# A nanobody interface with N-(5'-phosphoribosyl)anthranilate isomerase

The target is N-(5'-phosphoribosyl)anthranilate isomerase from Fructilactobacillus lindneri.

Target sequence: MTKIKICGLQTLADVKKCNAIEPDLVGFVFAKSPRQLNFRMAQALRNQLKSEIISVGVFVNTPIGKIQSLVQADIISQVQYYGKLTNEKINDLHQFDARVIQVVSNESEIKQAADAVMFDKSRGRGLIPDHFNVPQTTKSTYLSGGITTKNVVKAIQETHPDVVDVSSGSETNGEKDFTKMQRLTNLVHKFKEKNNEY

Starting nanobody, numbered sequentially: QVQLVETGGGLVQAGGSLRLSCAASGNTSGIGPMGWYRQAPGKQRELVAAISSAGRPFYADSVQGRFTISRDNAKNAVYLQMNSLTPEDTAVYFCNARDWGSGSSVILKYYWGQGTQVTVSS

Structure prediction before any mutation:
Amino acid sequence: MTKIKICGLQTLADVKKCNAIEPDLVGFVFAKSPRQLNFRMAQALRNQLKSEIISVGVFVNTPIGKIQSLVQADIISQVQYYGKLTNEKINDLHQFDARVIQVVSNESEIKQAADAVMFDKSRGRGLIPDHFNVPQTTKSTYLSGGITTKNVVKAIQETHPDVVDVSSGSETNGEKDFTKMQRLTNLVHKFKEKNNEY
Amino acid sequence: QVQLVETGGGLVQAGGSLRLSCAASGNTSGIGPMGWYRQAPGKQRELVAAISSAGRPFYADSVQGRFTISRDNAKNAVYLQMNSLTPEDTAVYFCNARDWGSGSSVILKYYWGQGTQVTVSS
Repeated sequence: MTKIKICGLQTLADVKKCNAIEPDLVGFVFAKSPRQLNFRMAQALRNQLKSEIISVGVFVNTPIGKIQSLVQADIISQVQYYGKLTNEKINDLHQFDARVIQVVSNESEIKQAADAVMFDKSRGRGLIPDHFNVPQTTKSTYLSGGITTKNVVKAIQETHPDVVDVSSGSETNGEKDFTKMQRLTNLVHKFKEKNNEY
Repeated sequence: QVQLVETGGGLVQAGGSLRLSCAASGNTSGIGPMGWYRQAPGKQRELVAAISSAGRPFYADSVQGRFTISRDNAKNAVYLQMNSLTPEDTAVYFCNARDWGSGSSVILKYYWGQGTQVTVSS
């Protein structure tokens, strides 16, 4: 059963929407971007978020020690990492009981220690691709990049990911849109494996 | 599923000490970090201390140096030694465990105890 991650929460209003909709995961961005949070902002958001909703931290080439402090404070439990990773760095994060989602462009980049892999053709920019694909792997898969209410079912059908990740596709005018968030979550949670039902 | 049972709360005078204990039972093979949260009346629940499965502790600034967290992985138990207590430490203390489940990297479950009252009189 495919799960949904809604990424780029910035405000308590966003958290209240997530508490009502109950996506499986949310994303807090710590990399430089319009959605960037610091430690205190993310802590305030996590404190108001339902405990059953998994919080994922998003990082670009971030020093492991900074990530560890966020994990230890229970602000995040999973690490979505853009940039070079080694099995050693991943194992360091495991010492704090974090799970690591390695962002990759191909199968050869996948580290044995990674807990999951994310494929993001938009490279974090939210551009809509013509087709979705993922390289072959036995690890849990996250699909990201240009996912919207209009294409999420196609994305699941084409790639069969464990998680679909949505950021800008859940927004209107740069703000989290409750109607889009709810529709995305409903489409993902109600998705059935495609069958010929003739 | 996992059940958490706290013990050790109670009434203590300022400057005193208490030791909280929490034991996990049930299917505990996937438990990672364990810890303690507290909630005072009218306030949000806040993290007090946590400890990873590898024994790496974390403390909130407000308790650093006064509280010590430890765990016994063989017993799936976590302990909080609370020294130099002040009335500001008065709260319900909740044990917490996070569990990835056997064989899953996309499922995380949070388990909470029922809570134990700690009251520090002036």

All structures and binding effects described here come from computational prediction, not from experiment.

## CDR2 and its neighbours

The first design puts threonine in place of the binder's Ser52 and aspartate in place of Phe58. Ser52 hydrogen-bonds to the backbone of target Gln95 and rests against Phe96, while Phe58 covers target Gln72 and Ala73. The predicted outcome is a large loss of binding. No reliable complex emerges, and neither mutation can be blamed alone. The starting nanobody remains the template, the best design so far.

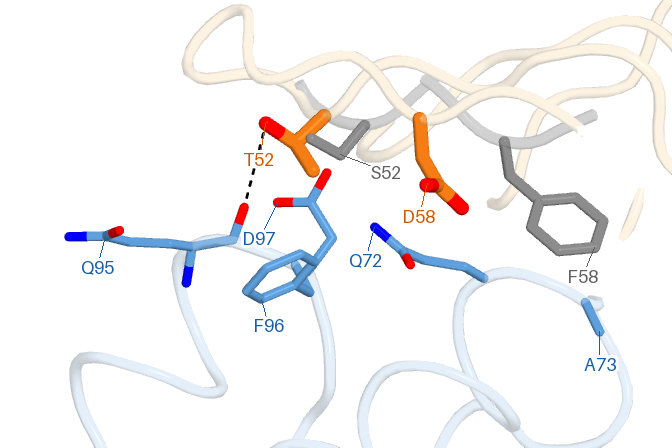
Thr52 and Asp58 near target Gln72, Ala73, Gln95 and Phe96, with old side chains gray, new ones orange and target residues blue. Dashes in these pictures mark polar contacts in a single prediction; the text counts only contacts that most of the models share.

Next comes tryptophan in place of Ser52 alone, beside target Gln95 and Phe96. As a result, predicted affinity decreases sharply, and the binder has no dependable placement. The site probably suits a side chain that is both small and able to hydrogen-bond.

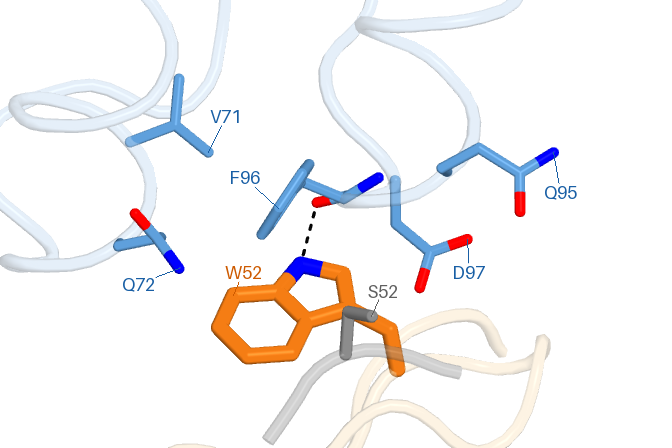
Tryptophan in place of Ser52, near target Gln95, Phe96 and Asp97.

Phenylalanine in place of Ser52 is paired with tyrosine in place of Arg98, a CDR3 residue that forms a salt bridge with target Asp74. Modelled affinity is far lower than the template's, with no clear binding geometry. Crowding at position 52 and removal of the positive charge could both contribute.

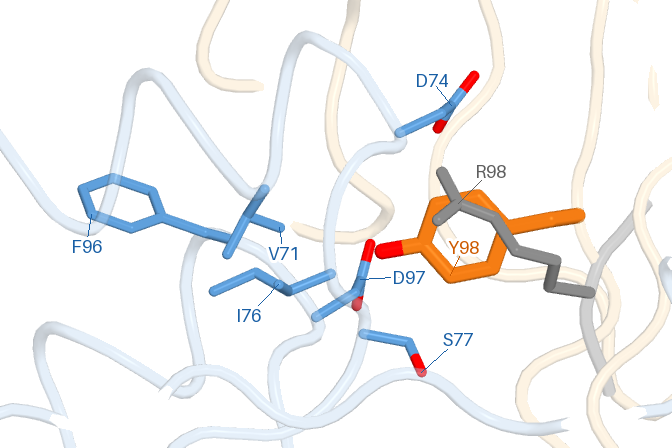
Tyrosine in place of Arg98, near target Asp74 and Ser77.

Another design has tryptophan in place of Ala54, whose methyl group lies against target Gln95. The computed outcome is a loss of binding. The new contacts are uncertain, but the indole ring may be too large here.

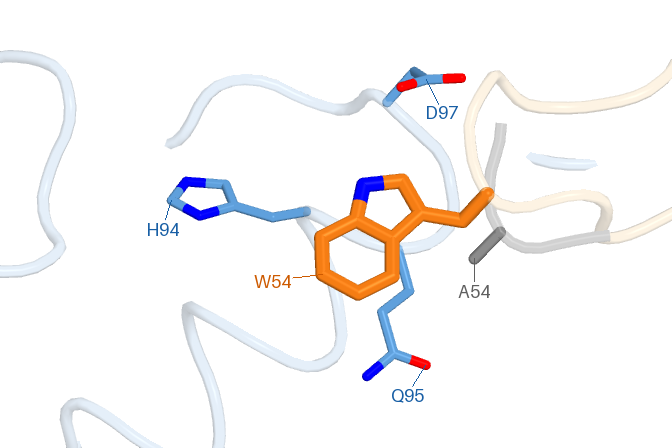
Tryptophan in place of Ala54, near target His94, Gln95 and Asp97.

## CDR3 and the flanking loops

This design combines glutamate in place of Gly32, proline in place of Val106 and phenylalanine in place of Leu108. Gly32 grazes target Asp97, Val106 meets target Tyr142 and Val163, and Leu108 touches target Ile54. As a result, expected affinity falls steeply, and no trustworthy arrangement is found. Repulsion between glutamate and target Asp97 is one possible cause, and a distorted CDR3 is another.

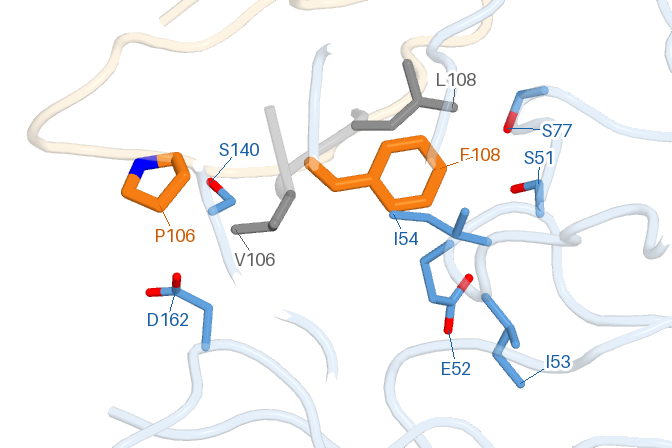
Pro106 and Phe108 laid onto the template's pose, near target Ile54, Ser140 and Asp162.

Now leucine goes in place of Trp100, which spreads across target Ser77, Gln78 and Arg99. Predicted affinity is lower than the template's. Leucine contacts target Asp97 and makes a backbone hydrogen bond to Arg99, but binder Arg98 stops packing against target Asp74, and binder Ser105 loses its hydrogen bond to target Ser140. The broad ring may help seat the whole loop.

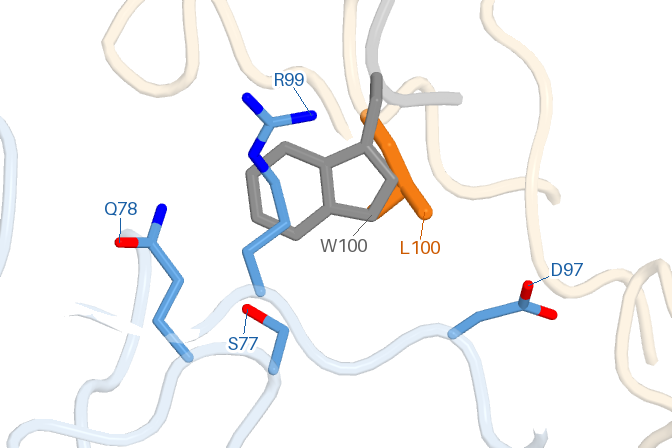
Leucine in place of Trp100, near target Ser77, Gln78, Asp97 and Arg99.

In CDR2, leucine in place of Ala50 enlarges a residue that only brushes target Gln72. The modelled outcome is a large loss of binding, without a reliable pose. Light contact with the target need not mean there is room to grow.

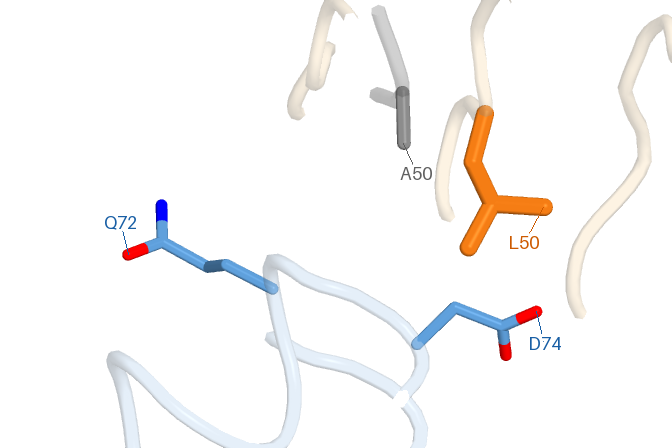
Leucine in place of Ala50, near target Gln72 and Asp74.

Lysine in place of Phe58 comes with tryptophan in place of Tyr110. Phe58 lies on target Gln72 and Ala73, while Tyr110 touches target Ser51 and hydrogen-bonds to Asp74. As a result, computed affinity decreases greatly, and the complex is poorly defined. Losing the ring at position 58 may matter, though that change is not isolated.

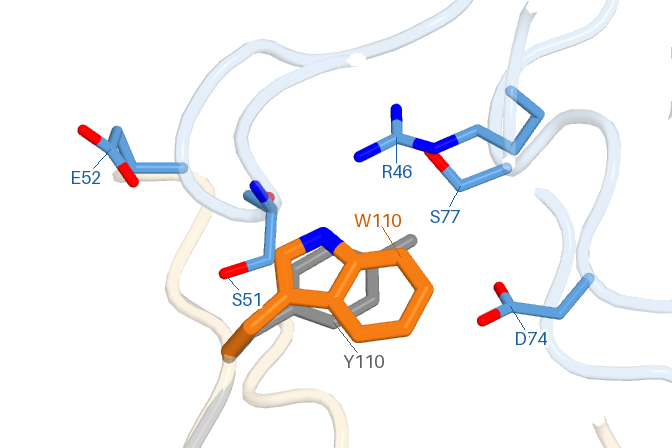
Trp110 laid onto the template's pose, near target Ser51 and Asp74.

The next design has glycine in place of Ala54, isoleucine in place of Val106 and aspartate in place of Tyr110. The old residues' target partners include Gln95, Val163 and Asp74, respectively. Affinity is predicted to be far lower than the template's. No convincing pose is available, but a carboxylate beside target Asp74 would plausibly be repelled.

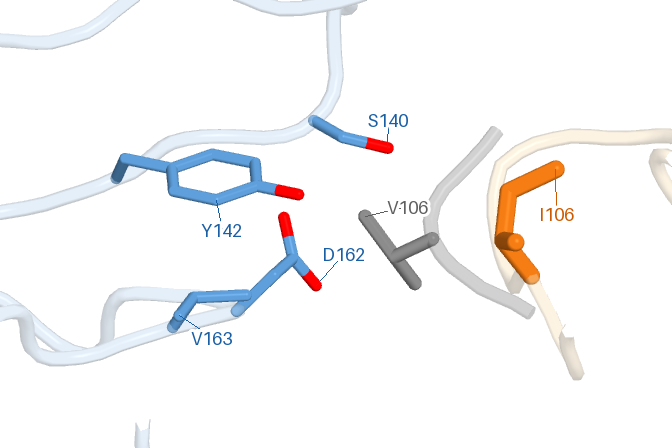
Ile106 laid onto the template's pose, near target Tyr142, Asp162 and Val163.

Proline in place of Gly103 joins isoleucine in place of Val106 and arginine in place of Tyr110. Gly103 has no steady partner, Val106 meets target Tyr142 and Val163, and Tyr110 meets target Ser51 and Asp74. The predicted outcome is a gain in binding, and this design becomes the template.

Arg110 forms a salt bridge with target Asp74 and hydrogen-bonds to the Ser51 backbone, despite the nearby positive charge of target Arg46. Ile106 contacts target Asp162 and Val163 and makes a backbone hydrogen bond to Gln78, while Pro103 skims target Arg99 and Asp115. Binder Trp100 trades target Ser77 and Gln78 for His94 and Asp97. Charge pairing and a stiffer loop may both help, but the credit cannot be divided.

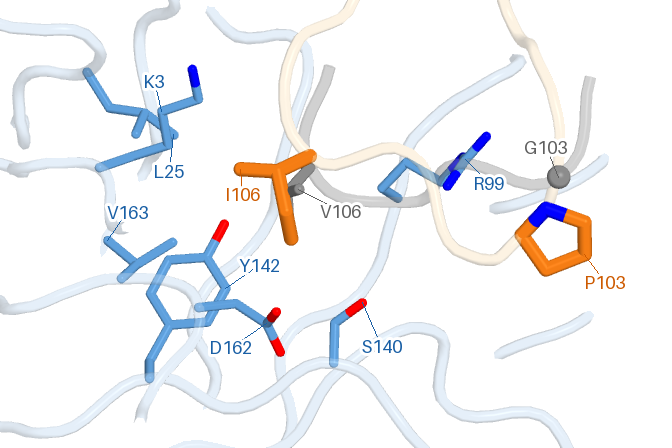
Pro103 and Ile106 near target Arg99, Tyr142, Asp162 and Val163.

On this template, a design puts proline in place of Ile106, asparagine in place of Ile107 and glutamate in place of Leu108. Ile106 touches target Gln78, Asp162 and Val163, Ile107 touches target Ile54, and Leu108 now touches target Arg99. With these mutations, predicted affinity holds, and the template stays. Pro106 contacts target Asp162, Asn107 grazes target Lys3, and Glu108 meets target Ile54 and hydrogen-bonds to Ser77. The new contacts may offset those lost.

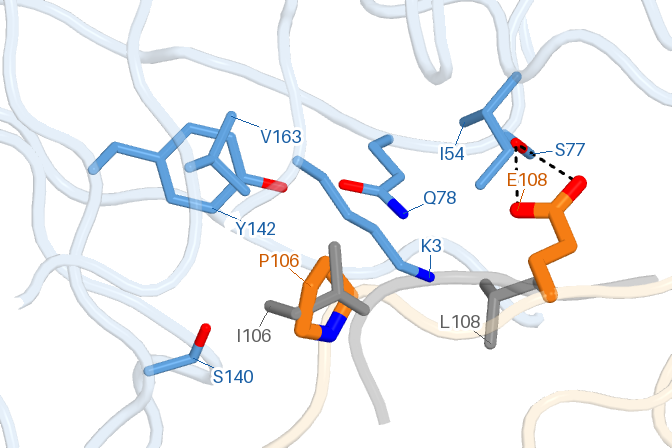
Pro106 and Glu108 near target Ile54, Ser77, Gln78 and Val163.

## Around target Gln95, Phe96 and Asp97

Here we have serine in place of Gly32, proline in place of Ala50 and glycine in place of Ser52. Gly32 and Ala50 lightly touch target Asp97 and Gln72, respectively, and Ser52 engages target Gln95 and Phe96. Computed affinity is far lower than the template's. Ser32 gains a hydrogen bond to target Asp97, but Gly52 lacks both of serine's contacts, and binder Ala54 leaves target Gln95. CDR2 probably sits less well.

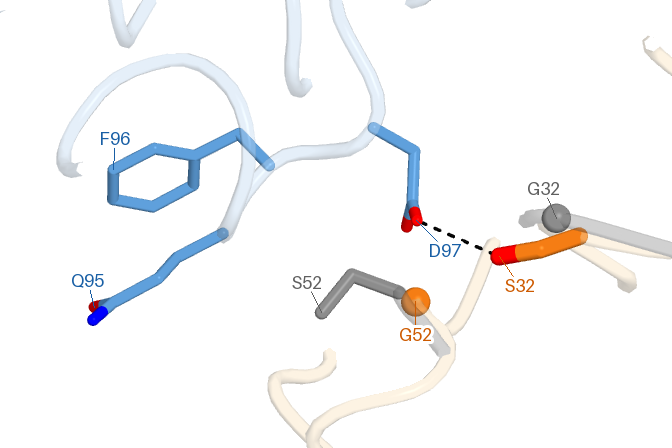
Gly52 and Ser32 near target Gln95, Phe96 and Asp97.

Isoleucine in place of Ala54 brings a branched side chain to the contact with target Gln95. The predicted outcome is no real change in binding, so alanine stays. Isoleucine keeps that contact, suggesting room for moderate bulk. Binder Ser52 loses its contacts and Arg98 its salt bridge, however, so the contacts do not fully explain the tie.

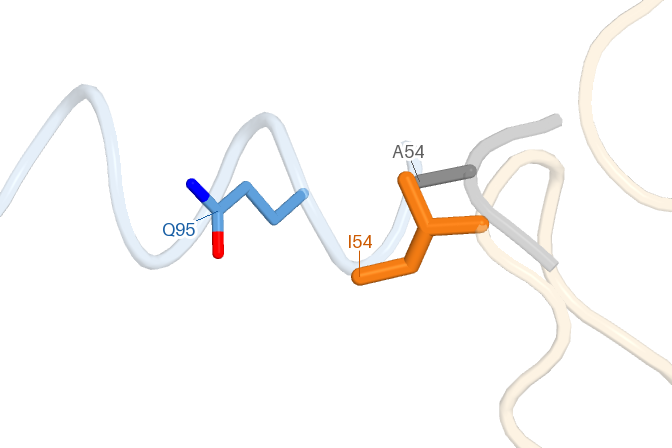
Isoleucine in place of Ala54, beside target Gln95.

Alanine in place of Ser52 accompanies glutamate in place of both Gly101 and Arg110. Ser52 engages target Gln95 and Phe96, Gly101 brushes target Arg99, and Arg110 pairs with target Asp74. As a result, modelled affinity drops sharply, leaving no credible pose. Charge reversal beside target Asp74 is a likely contributor, as is removing serine's hydroxyl.

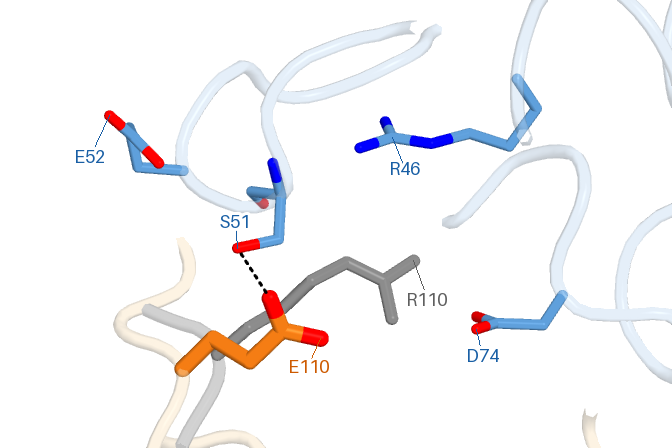
Glutamate in place of Arg110, near target Arg46, Ser51 and Asp74.

Arginine in place of Gly32 is paired with valine in place of Ile106. Gly32 just reaches target Asp97, and Ile106 lies against target Asp162 and Val163. Predicted affinity is higher than the template's, and both mutations are carried forward. Arg32 rests against target Asp97, where opposite charges may help, although no salt bridge appears. The restored Val106 keeps the contacts with target Gln78 and Val163, and binder Trp100 gains a hydrogen bond to the backbone of target Asp97. Neither mutation is tested alone.

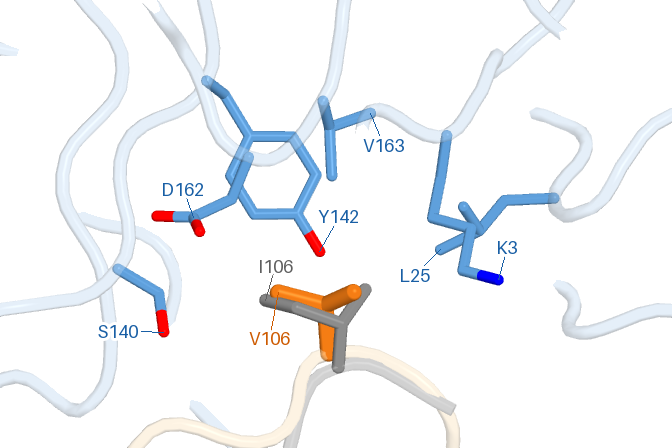
Valine in place of Ile106, near target Tyr142, Asp162 and Val163.

Phenylalanine in place of Arg56 changes a residue lying against target Gln95 and Phe96. The computed outcome is a gain in binding, and the mutation is kept. Phe56 has the same partners, so the contacts alone do not explain the gain. An aromatic ring probably suits this uncharged patch better than a flexible, charged chain.

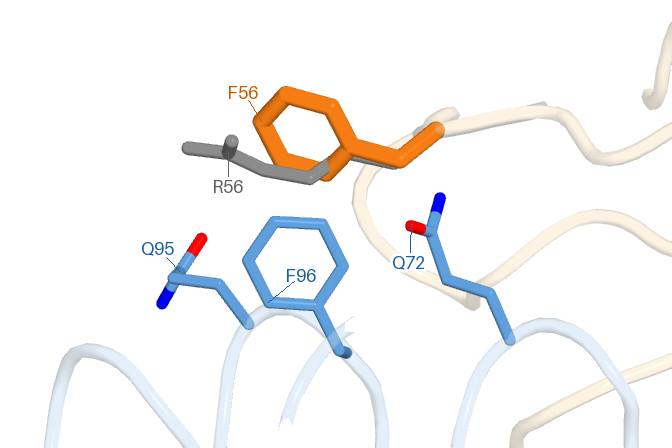
Phenylalanine in place of Arg56, near target Gln72, Gln95 and Phe96.

## The whole interface

This last design is the best overall and is predicted to bind far better than the start, from which it differs by Arg32, Phe56, Pro103 and Arg110.

Final sequence: QVQLVETGGGLVQAGGSLRLSCAASGNTSGIRPMGWYRQAPGKQRELVAAISSAGFPFYADSVQGRFTISRDNAKNAVYLQMNSLTPEDTAVYFCNARDWGSPSSVILKRYWGQGTQVTVSS

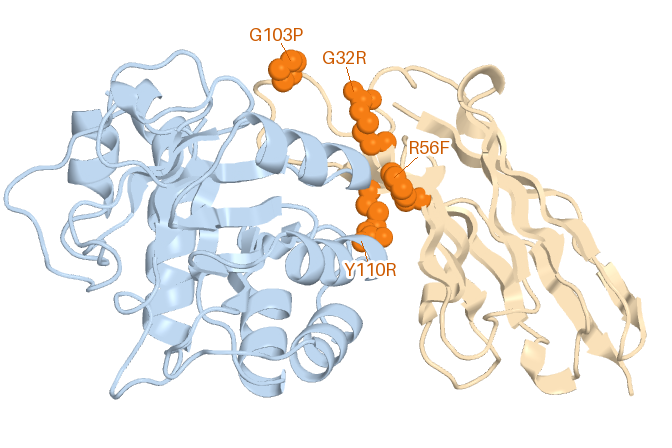
The final complex, with the target pale blue, the binder pale orange and side chains that differ from the start as orange spheres.

The predictions favor positive side chains facing the target's aspartates: binder Arg98 and Arg110 at Asp74, and binder Arg32 at Asp97. They favor aromatic rings at binder positions 56 and 100, and probably 58, which cover target Phe96, Arg99 and Ala73, respectively. In CDR2 they favor a small, hydrogen-bonding serine at 52 and alanine at 50. In CDR3, Pro103 and Val106 belong to the preferred combination, although positions 106 to 108 tolerate some change.

The predictions argue against bulk at binder positions 50 and 52, a very large ring at 54, and shrinking Trp100 to leucine. Acidic residues at 32 and 110 also look unfavorable, though that evidence comes only from combined mutations.